Target, a PadR family transcriptional regulator from a Gemmatimonadota bacterium: MPPKSYLGEFEQMVLLAILQGGSDANALHVRRELETSADRSVSKGAFYTTLDRLEKKGYLTWQARVPDEGRNGLPQRHFRVTPEGLRQLRRSRHAVRRLSRGLDGILDSA

Starting nanobody: QVQLQESGGGLVQAGGSLRLSCAASGSSFLFYIIGWYRQAPGKQREFVAISDKYDDQEAGSVKGRFTISRDNAKNTVYLQMNSLEPEDTAVYYCNVMTDLGHYWGQGTQVTVSA

Folding the sequences together gives this model.
Amino acid sequence: MPPKSYLGEFEQMVLLAILQGGSDANALHVRRELETSADRSVSKGAFYTTLDRLEKKGYLTWQARVPDEGRNGLPQRHFRVTPEGLRQLRRSRHAVRRLSRGLDGILDSA
Amino acid sequence: QVQLQESGGGLVQAGGSLRLSCAASGSSFLFYIIGWYRQAPGKQREFVAISDKYDDQEAGSVKGRFTISRDNAKNTVYLQMNSLEPEDTAVYYCNVMTDLGHYWGQGTQVTVSA
Repeated sequence: MPPKSYLGEFEQMVLLAILQGGSDANALHVRRELETSADRSVSKGAFYTTLDRLEKKGYLTWQARVPDEGRNGLPQRHFRVTPEGLRQLRRSRHAVRRLSRGLDGILDSA
Repeated sequence: QVQLQESGGGLVQAGGSLRLSCAASGSSFLFYIIGWYRQAPGKQREFVAISDKYDDQEAGSVKGRFTISRDNAKNTVYLQMNSLEPEDTAVYYCNVMTDLGHYWGQGTQVTVSA
């Protein structure tokens, strides 16, 4: 059954930032990716609220990892996009691509 | 932001048992990673066990003897410590990881006599 709505803009950015982080997608790396690649200043509250919402929708999961060295063995959350999350991300990207068809002269000229 | 209350430490003979409790306040308890660390005199603080909404993990050195569990209704995490050995003597600290960082309890002394 298809979802009734698309991912919000910030939800898409968060999922993409997680994918860019690969196996190192902890909260710090994901926030840094948003700031550097999307020029997006993000409060910690908004970021974590979005992560919680995406997790409840089944679009991401996380795993606590306890490193062997450094940080005194303190855990970090490492995030992964689920297969359903990836499907929704592709759905949103495809819709935007279809709507943008033929507009490169307007959208890419700077 | 997170307030922690630890309890359950004390003096016990080798082979005995203790249960440590860590009650954590806050609106996001299920999202928290809550665990136990210990520090013996002259040693660095070391990982003992953690619990999150998905899984529980115990350090290899205590696996089979210590079990972490959580009671979500009471916002409390427990460390059941069985078959205690003198080498388990340490200050045990509760740690809560939230989205804002790590919060530490005051520590509770566990002493295991031979």

Residues are numbered sequentially along each chain, without an antibody numbering scheme. The site joined the target's helical K44, Y48 and E55, strand residues W62, A64 and R77, and a loop running from V66 to P75. All three nanobody CDRs and part of the framework touched it. Every structure and binding effect here was computed, not measured. Each mutant was compared with the baseline, the best design up to that point.

The first mutant was Y32T+I50V. Y32 in CDR1 had grazed target R77, and I50 in CDR2 had rested on target V66. The pair was predicted to diminish binding. No reliable pose emerged, so the loss could not be traced to either smaller side chain.

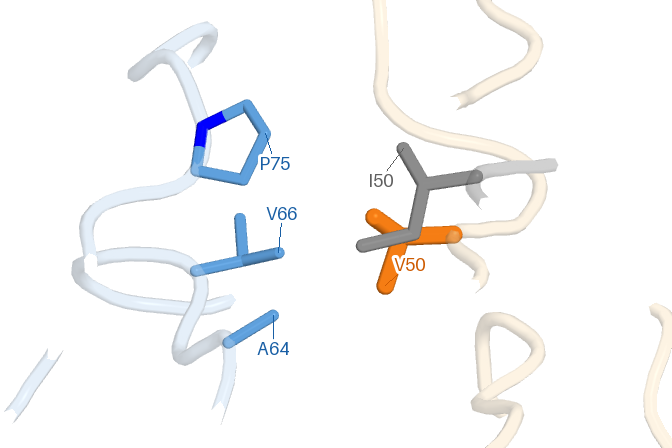
I50V near target A64, V66 and P75, with the old side chain gray, the new one orange and target residues blue. Only one of the repeated predictions is pictured each time, with dashes for its possible hydrogen bonds; the description keeps to bonds found in a majority of the models.

In D55G+H102Y, the binder's D55 had no lasting contact, while H102 in CDR3 had lain against target L74 and P75. Computed binding went up, and this became the baseline. Y102 kept that packing and added hydrogen bonds to target R71 and the P75 backbone. Its longer reach may have helped, though G55, still out of contact, could also have contributed.

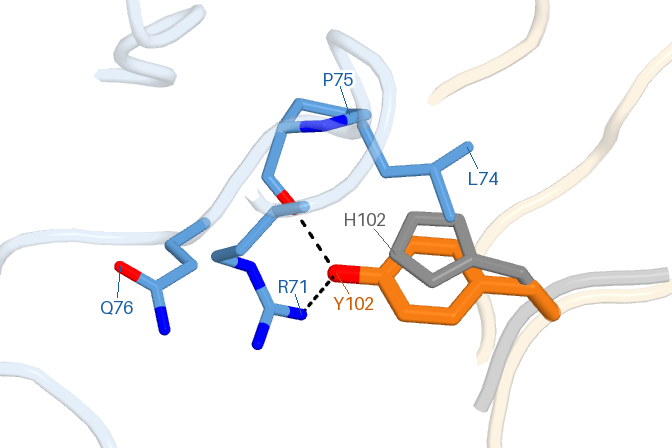
H102Y beside target R71, L74, P75 and Q76.

Q57V+D99F replaced a CDR2 glutamine hydrogen-bonded to the target's A64 backbone and a CDR3 aspartate lying against target Y48. It was computed to be unfavorable. The pose was uncertain, although valine's side chain could not have kept the hydrogen bond.

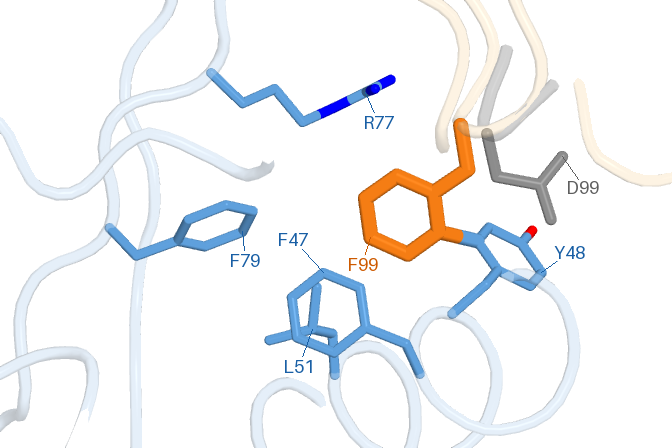
D99F near target Y48, L51, R77 and F79.

Q57D+Y102Q altered the same glutamine, along with the tyrosine bound to target R71, L74 and P75. It was predicted to be very harmful. With no dependable pose, weakened contact at both positions was only a plausible explanation.

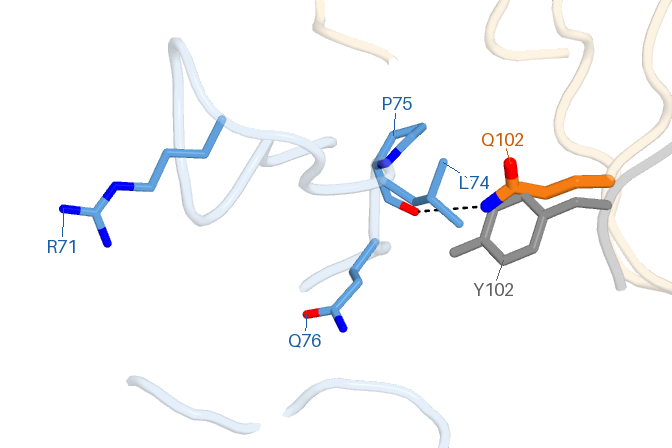
Y102Q beside target R71, L74, P75 and Q76.

Next came F31M+I33R+Y54V+D99P. F31 had made a backbone hydrogen bond to target R77, and I33 had nestled among target W62, A64, P75 and R77. Y54 had engaged target E55 and W62, and D99 target Y48. Computed binding fell sharply, and the model found no convincing pose. Burying arginine in a largely nonpolar patch beside target R77 was one suspect among several.

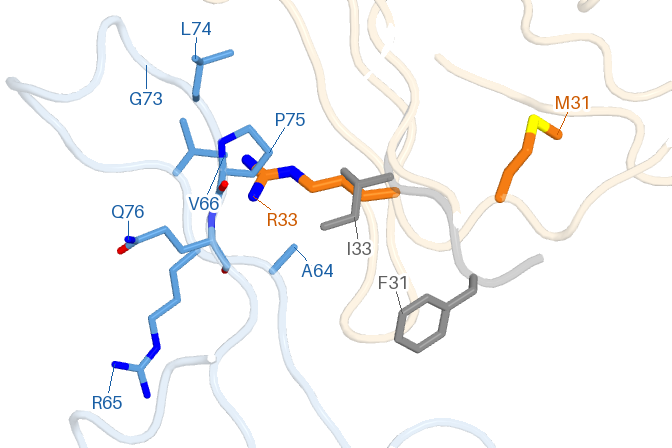
I33R and F31M laid onto the earlier design's pose, with target A64, V66, L74 and P75 among the residues drawn.

D52F+L100D changed a CDR2 aspartate touching target W62 and a CDR3 leucine that by then had no stable partner. It was predicted to boost binding and was carried forward. F52 spread across target W62, Q63 and A64, while D100 brushed target K44 and Q57 lost its backbone bond. An aromatic ring probably suited the tryptophan surface better than a carboxylate, though neither change was tested alone.

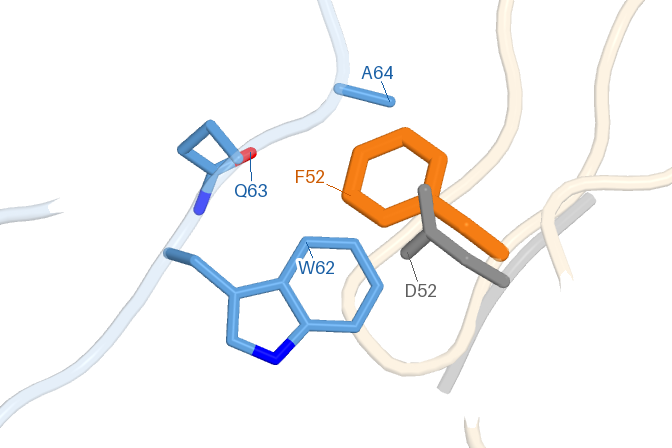
D52F against target W62, Q63 and A64.

I33M+D99R revisited the isoleucine among target W62, A64, P75 and R77 and the aspartate on target Y48. It was computed to be favorable and became the baseline. M33 additionally reached target Q76. R99 stayed on Y48, hydrogen-bonded to target T49 and formed a salt bridge with target D52, which binder Y32 now also engaged. Reversing the charge near that acidic residue may have outweighed a few contacts lost elsewhere.

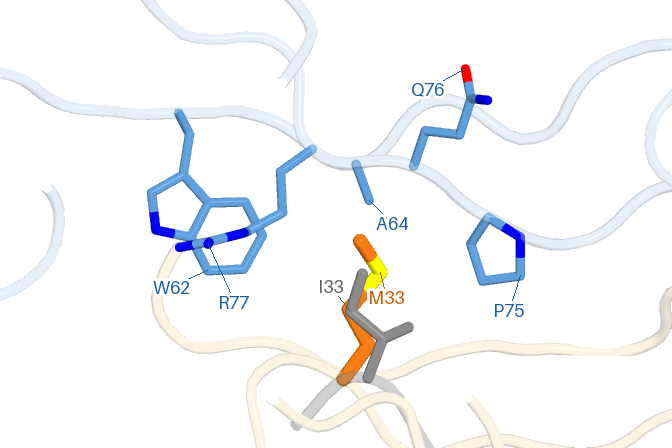
I33M among target W62, A64, P75, Q76 and R77.

F31G+T98D involved two binder residues with no persistent target contact in this baseline. It was predicted to be harmless but offered no gain, so it was not kept. Neither new residue engaged the target, which probably explained the tolerance.

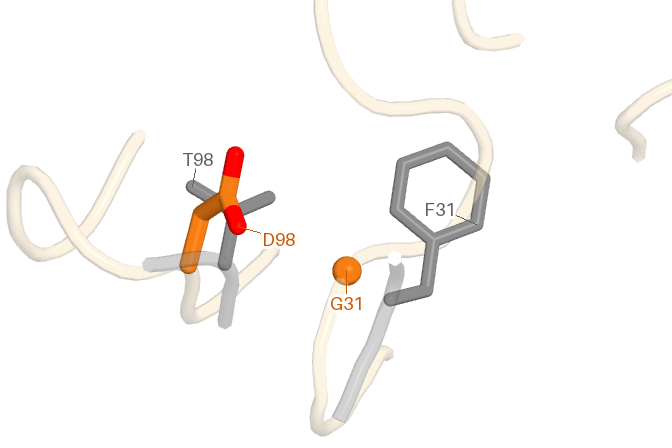
F31G and T98D, with no target residue close enough to be drawn.

In K53R+Y54Q, both CDR2 residues had held target E55, K53 by a salt bridge and Y54 by a hydrogen bond, with its ring also against target W62. The mutant was expected to hurt badly. R53 preserved the salt bridge, but Q54 only skimmed the surface, pointing to the missing ring as the likelier cause.

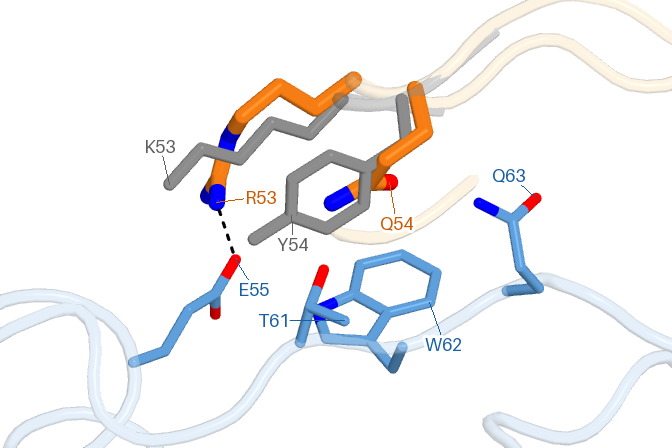
Y54Q and K53R near target E55, T61, W62 and Q63.

R99N+Y102I replaced the arginine contacting target Y48, T49 and D52 and the tyrosine on target L74 and P75. Computed binding went down. N99 scarcely reached target D52, and I102 kept only L74. The short, neutral asparagine could not replace the salt bridge, which may have accounted for much of the loss.

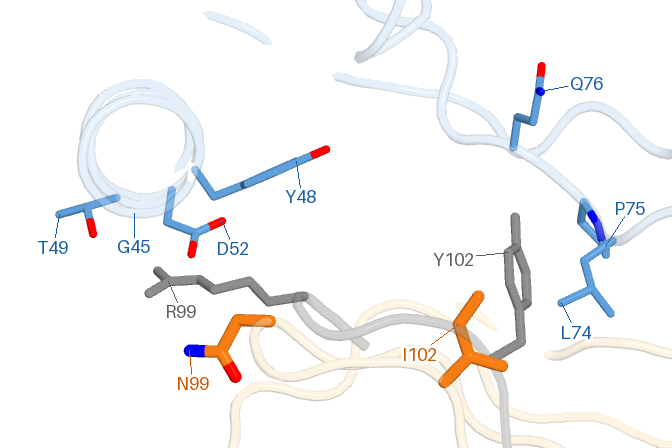
R99N and Y102I with target Y48, T49, D52, L74 and P75.

Y32H+N95R+R99D+Y102H changed those two positions again, plus Y32, which had touched target D52, W62 and R77, and N95, which had grazed target L74. It was predicted to diminish binding greatly. R95 packed against target L74 and P75, and D99 paired with target R77. However, positions 32 and 99 both let go of target D52, and H102 lost P75, so the new contacts apparently failed to compensate.

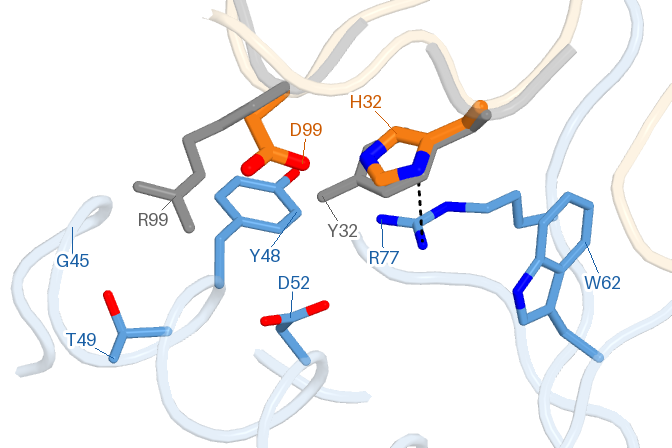
R99D and Y32H near target Y48, D52, W62 and R77.

Y32R+Y54N removed two tyrosines that had flanked target W62, hydrogen-bonding to target D52 and E55 respectively. It was computed to be strongly unfavorable. No trustworthy pose was obtained, but the result echoed the earlier loss of the ring at 54.

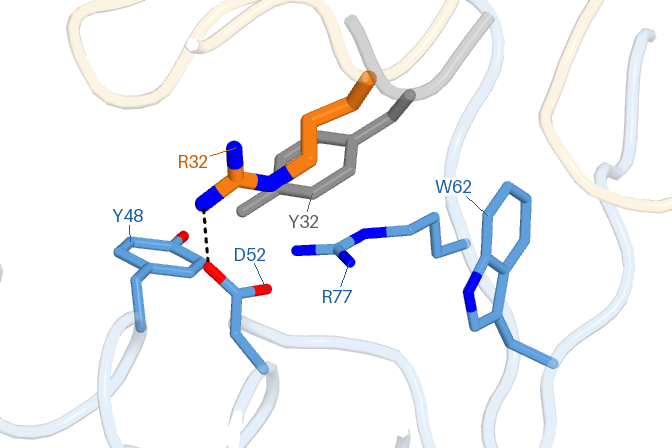
Y32R near target Y48, D52, W62 and R77.

In L30D+M33V+M97L+G101D, M33 had occupied the patch between target W62 and P75, and M97 had leaned on target R77. L30 and G101 had no regular partners. The combination was predicted to be helpful and became the baseline. V33 kept most of the packing, and L97 covered target P75 and R77 and made a backbone hydrogen bond to R77. The new aspartates made little or no contact. F31 settled against target Y48, W62 and R77, while Y32 released target D52 and W62. Compact, branched side chains may have let the loops reseat, though no single change could take the credit.

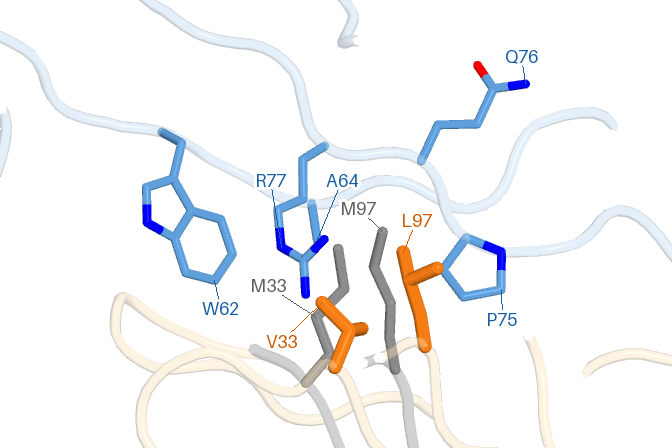
M33V and M97L among target W62, A64, P75, Q76 and R77.

Q57Y+N95L+R99M+D100L followed. In this baseline, Q57 had hydrogen-bonded to target V66 and E69, and N95 had brushed target L74 and P75. R99 had packed on target Y48 and made backbone bonds to Y48 and R77, while D100 had formed salt bridges with target R31 and K44. Computed binding dropped steeply. The pose shifted, and M99 found broad packing around target L51, W62 and F79, but the salt bridges and Q57's hydrogen bonds vanished. Added nonpolar contact seemed a poor trade for them.

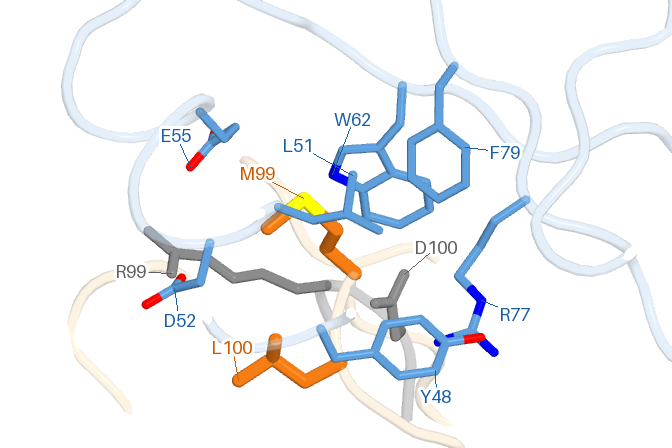
R99M and D100L, with the old binder laid onto the new pose, near target Y48, L51, D52, W62 and R77.

E58N+Y102I changed a glutamate at the fringe of target E69 and the tyrosine on target L74 and P75. It was predicted to leave binding about the same, and the baseline stayed. N58 remained peripheral, and I102 packed on both loop residues without the hydrogen bond to P75. That bond therefore looked dispensable here.

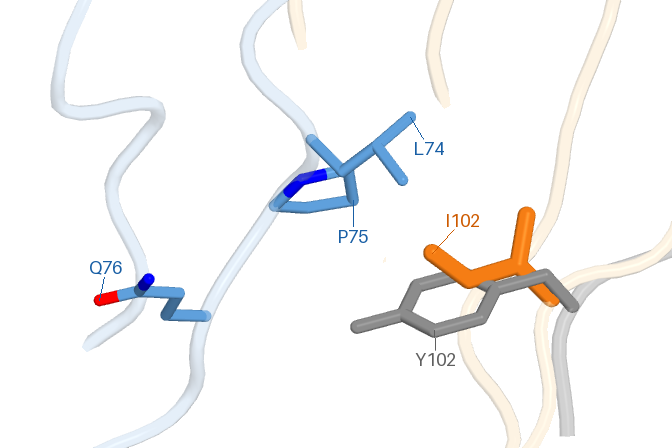
Y102I beside target L74, P75 and Q76.

In Y32F+I50L+L97I+R99H, Y32 had only skimmed target R77, whereas I50 had covered target A64, R65, V66 and P75. L97 had lain on target P75 and R77, and R99 had bound target Y48 and R77. The mutant was predicted to be very harmful. F32 stayed marginal, L50 retained only P75, I97 stopped packing on R77, and H99 lost the backbone bonds. Even swaps between isomers appeared to disturb the close fit.

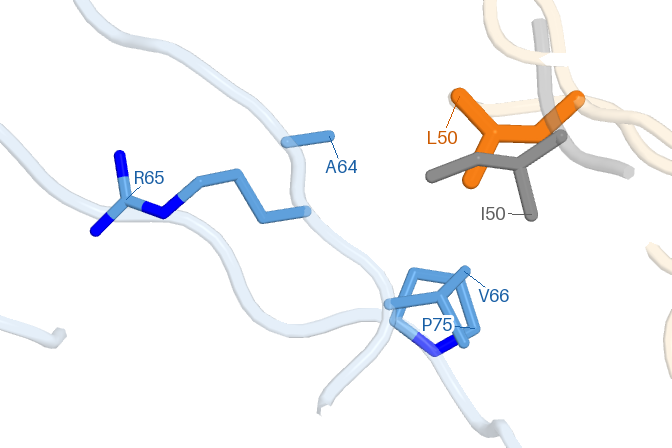
I50L near target A64, R65, V66 and P75.

K53N+D100M neutralized the lysine paired with target E55 and the aspartate paired with target R31 and K44. It was expected to hurt binding. N53 lost contact, and M100 kept packing on target K44 and Y48 without the polar bonds. The missing salt bridges were the likely cause.

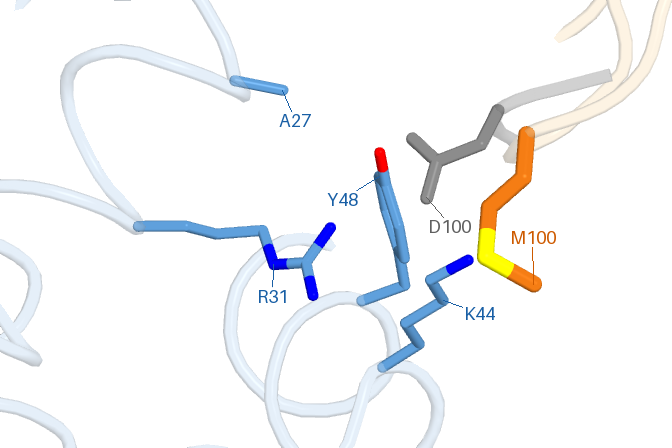
D100M near target A27, R31, K44 and Y48.

Y54F+A59R altered the tyrosine bound to target E55 and W62 and an alanine just reaching target E69. Computed binding was essentially unchanged, and the mutant was not adopted. F54 packed on both E55 and W62, while R59 stayed peripheral. The ring at 54 thus seemed to matter more than its hydroxyl.

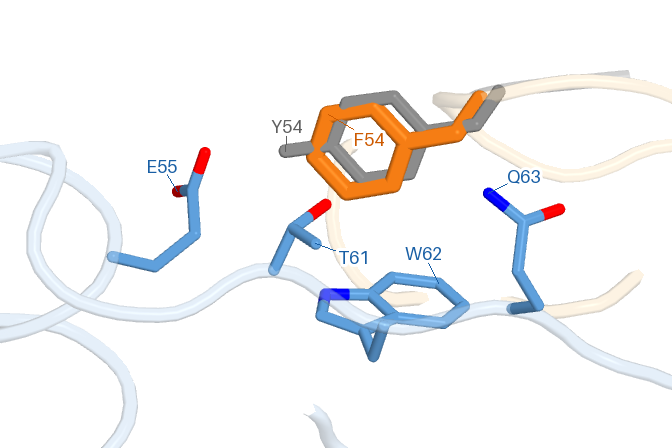
Y54F beside target E55, T61, W62 and Q63.

The best design carried L30D+I33V+D52F+D55G+M97L+D99R+L100D+G101D+H102Y. It had a confidently modelled interface and was predicted to bind far better than the start.

Final nanobody: QVQLQESGGGLVQAGGSLRLSCAASGSSFDFYVIGWYRQAPGKQREFVAISFKYGDQEAGSVKGRFTISRDNAKNTVYLQMNSLEPEDTAVYYCNVLTRDDYYWGQGTQVTVSA

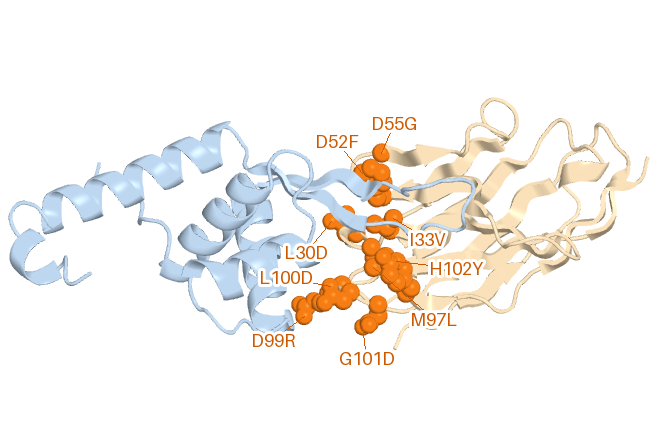
The whole final complex, with the target pale blue, the binder pale orange and side chains that differ from the start as orange spheres.

Overall, the predictions favored a nonpolar center with matched charges at its edges. Target W62 was best served by aromatic rings at binder positions 52 and 54. The surface spanning target A64, V66, P75 and R77 suited V33, I50 and L97. Binder position 102 needed to cover target L74 and P75, with tyrosine or, in one setting, isoleucine, alongside framework Y37 and W104. The preferred polar partners were K53 for target E55, D100 for target R31 and K44, Q57 for target V66 and E69, and R99 at target Y48, with the CDR3 backbone bonded to target R77. Because changes came in groups, these preferences remained inferences. The predictions argued against replacing the ring at 54 with a nonaromatic residue, reshaping I50, giving up R99, or trading the edge salt bridges for nonpolar bulk.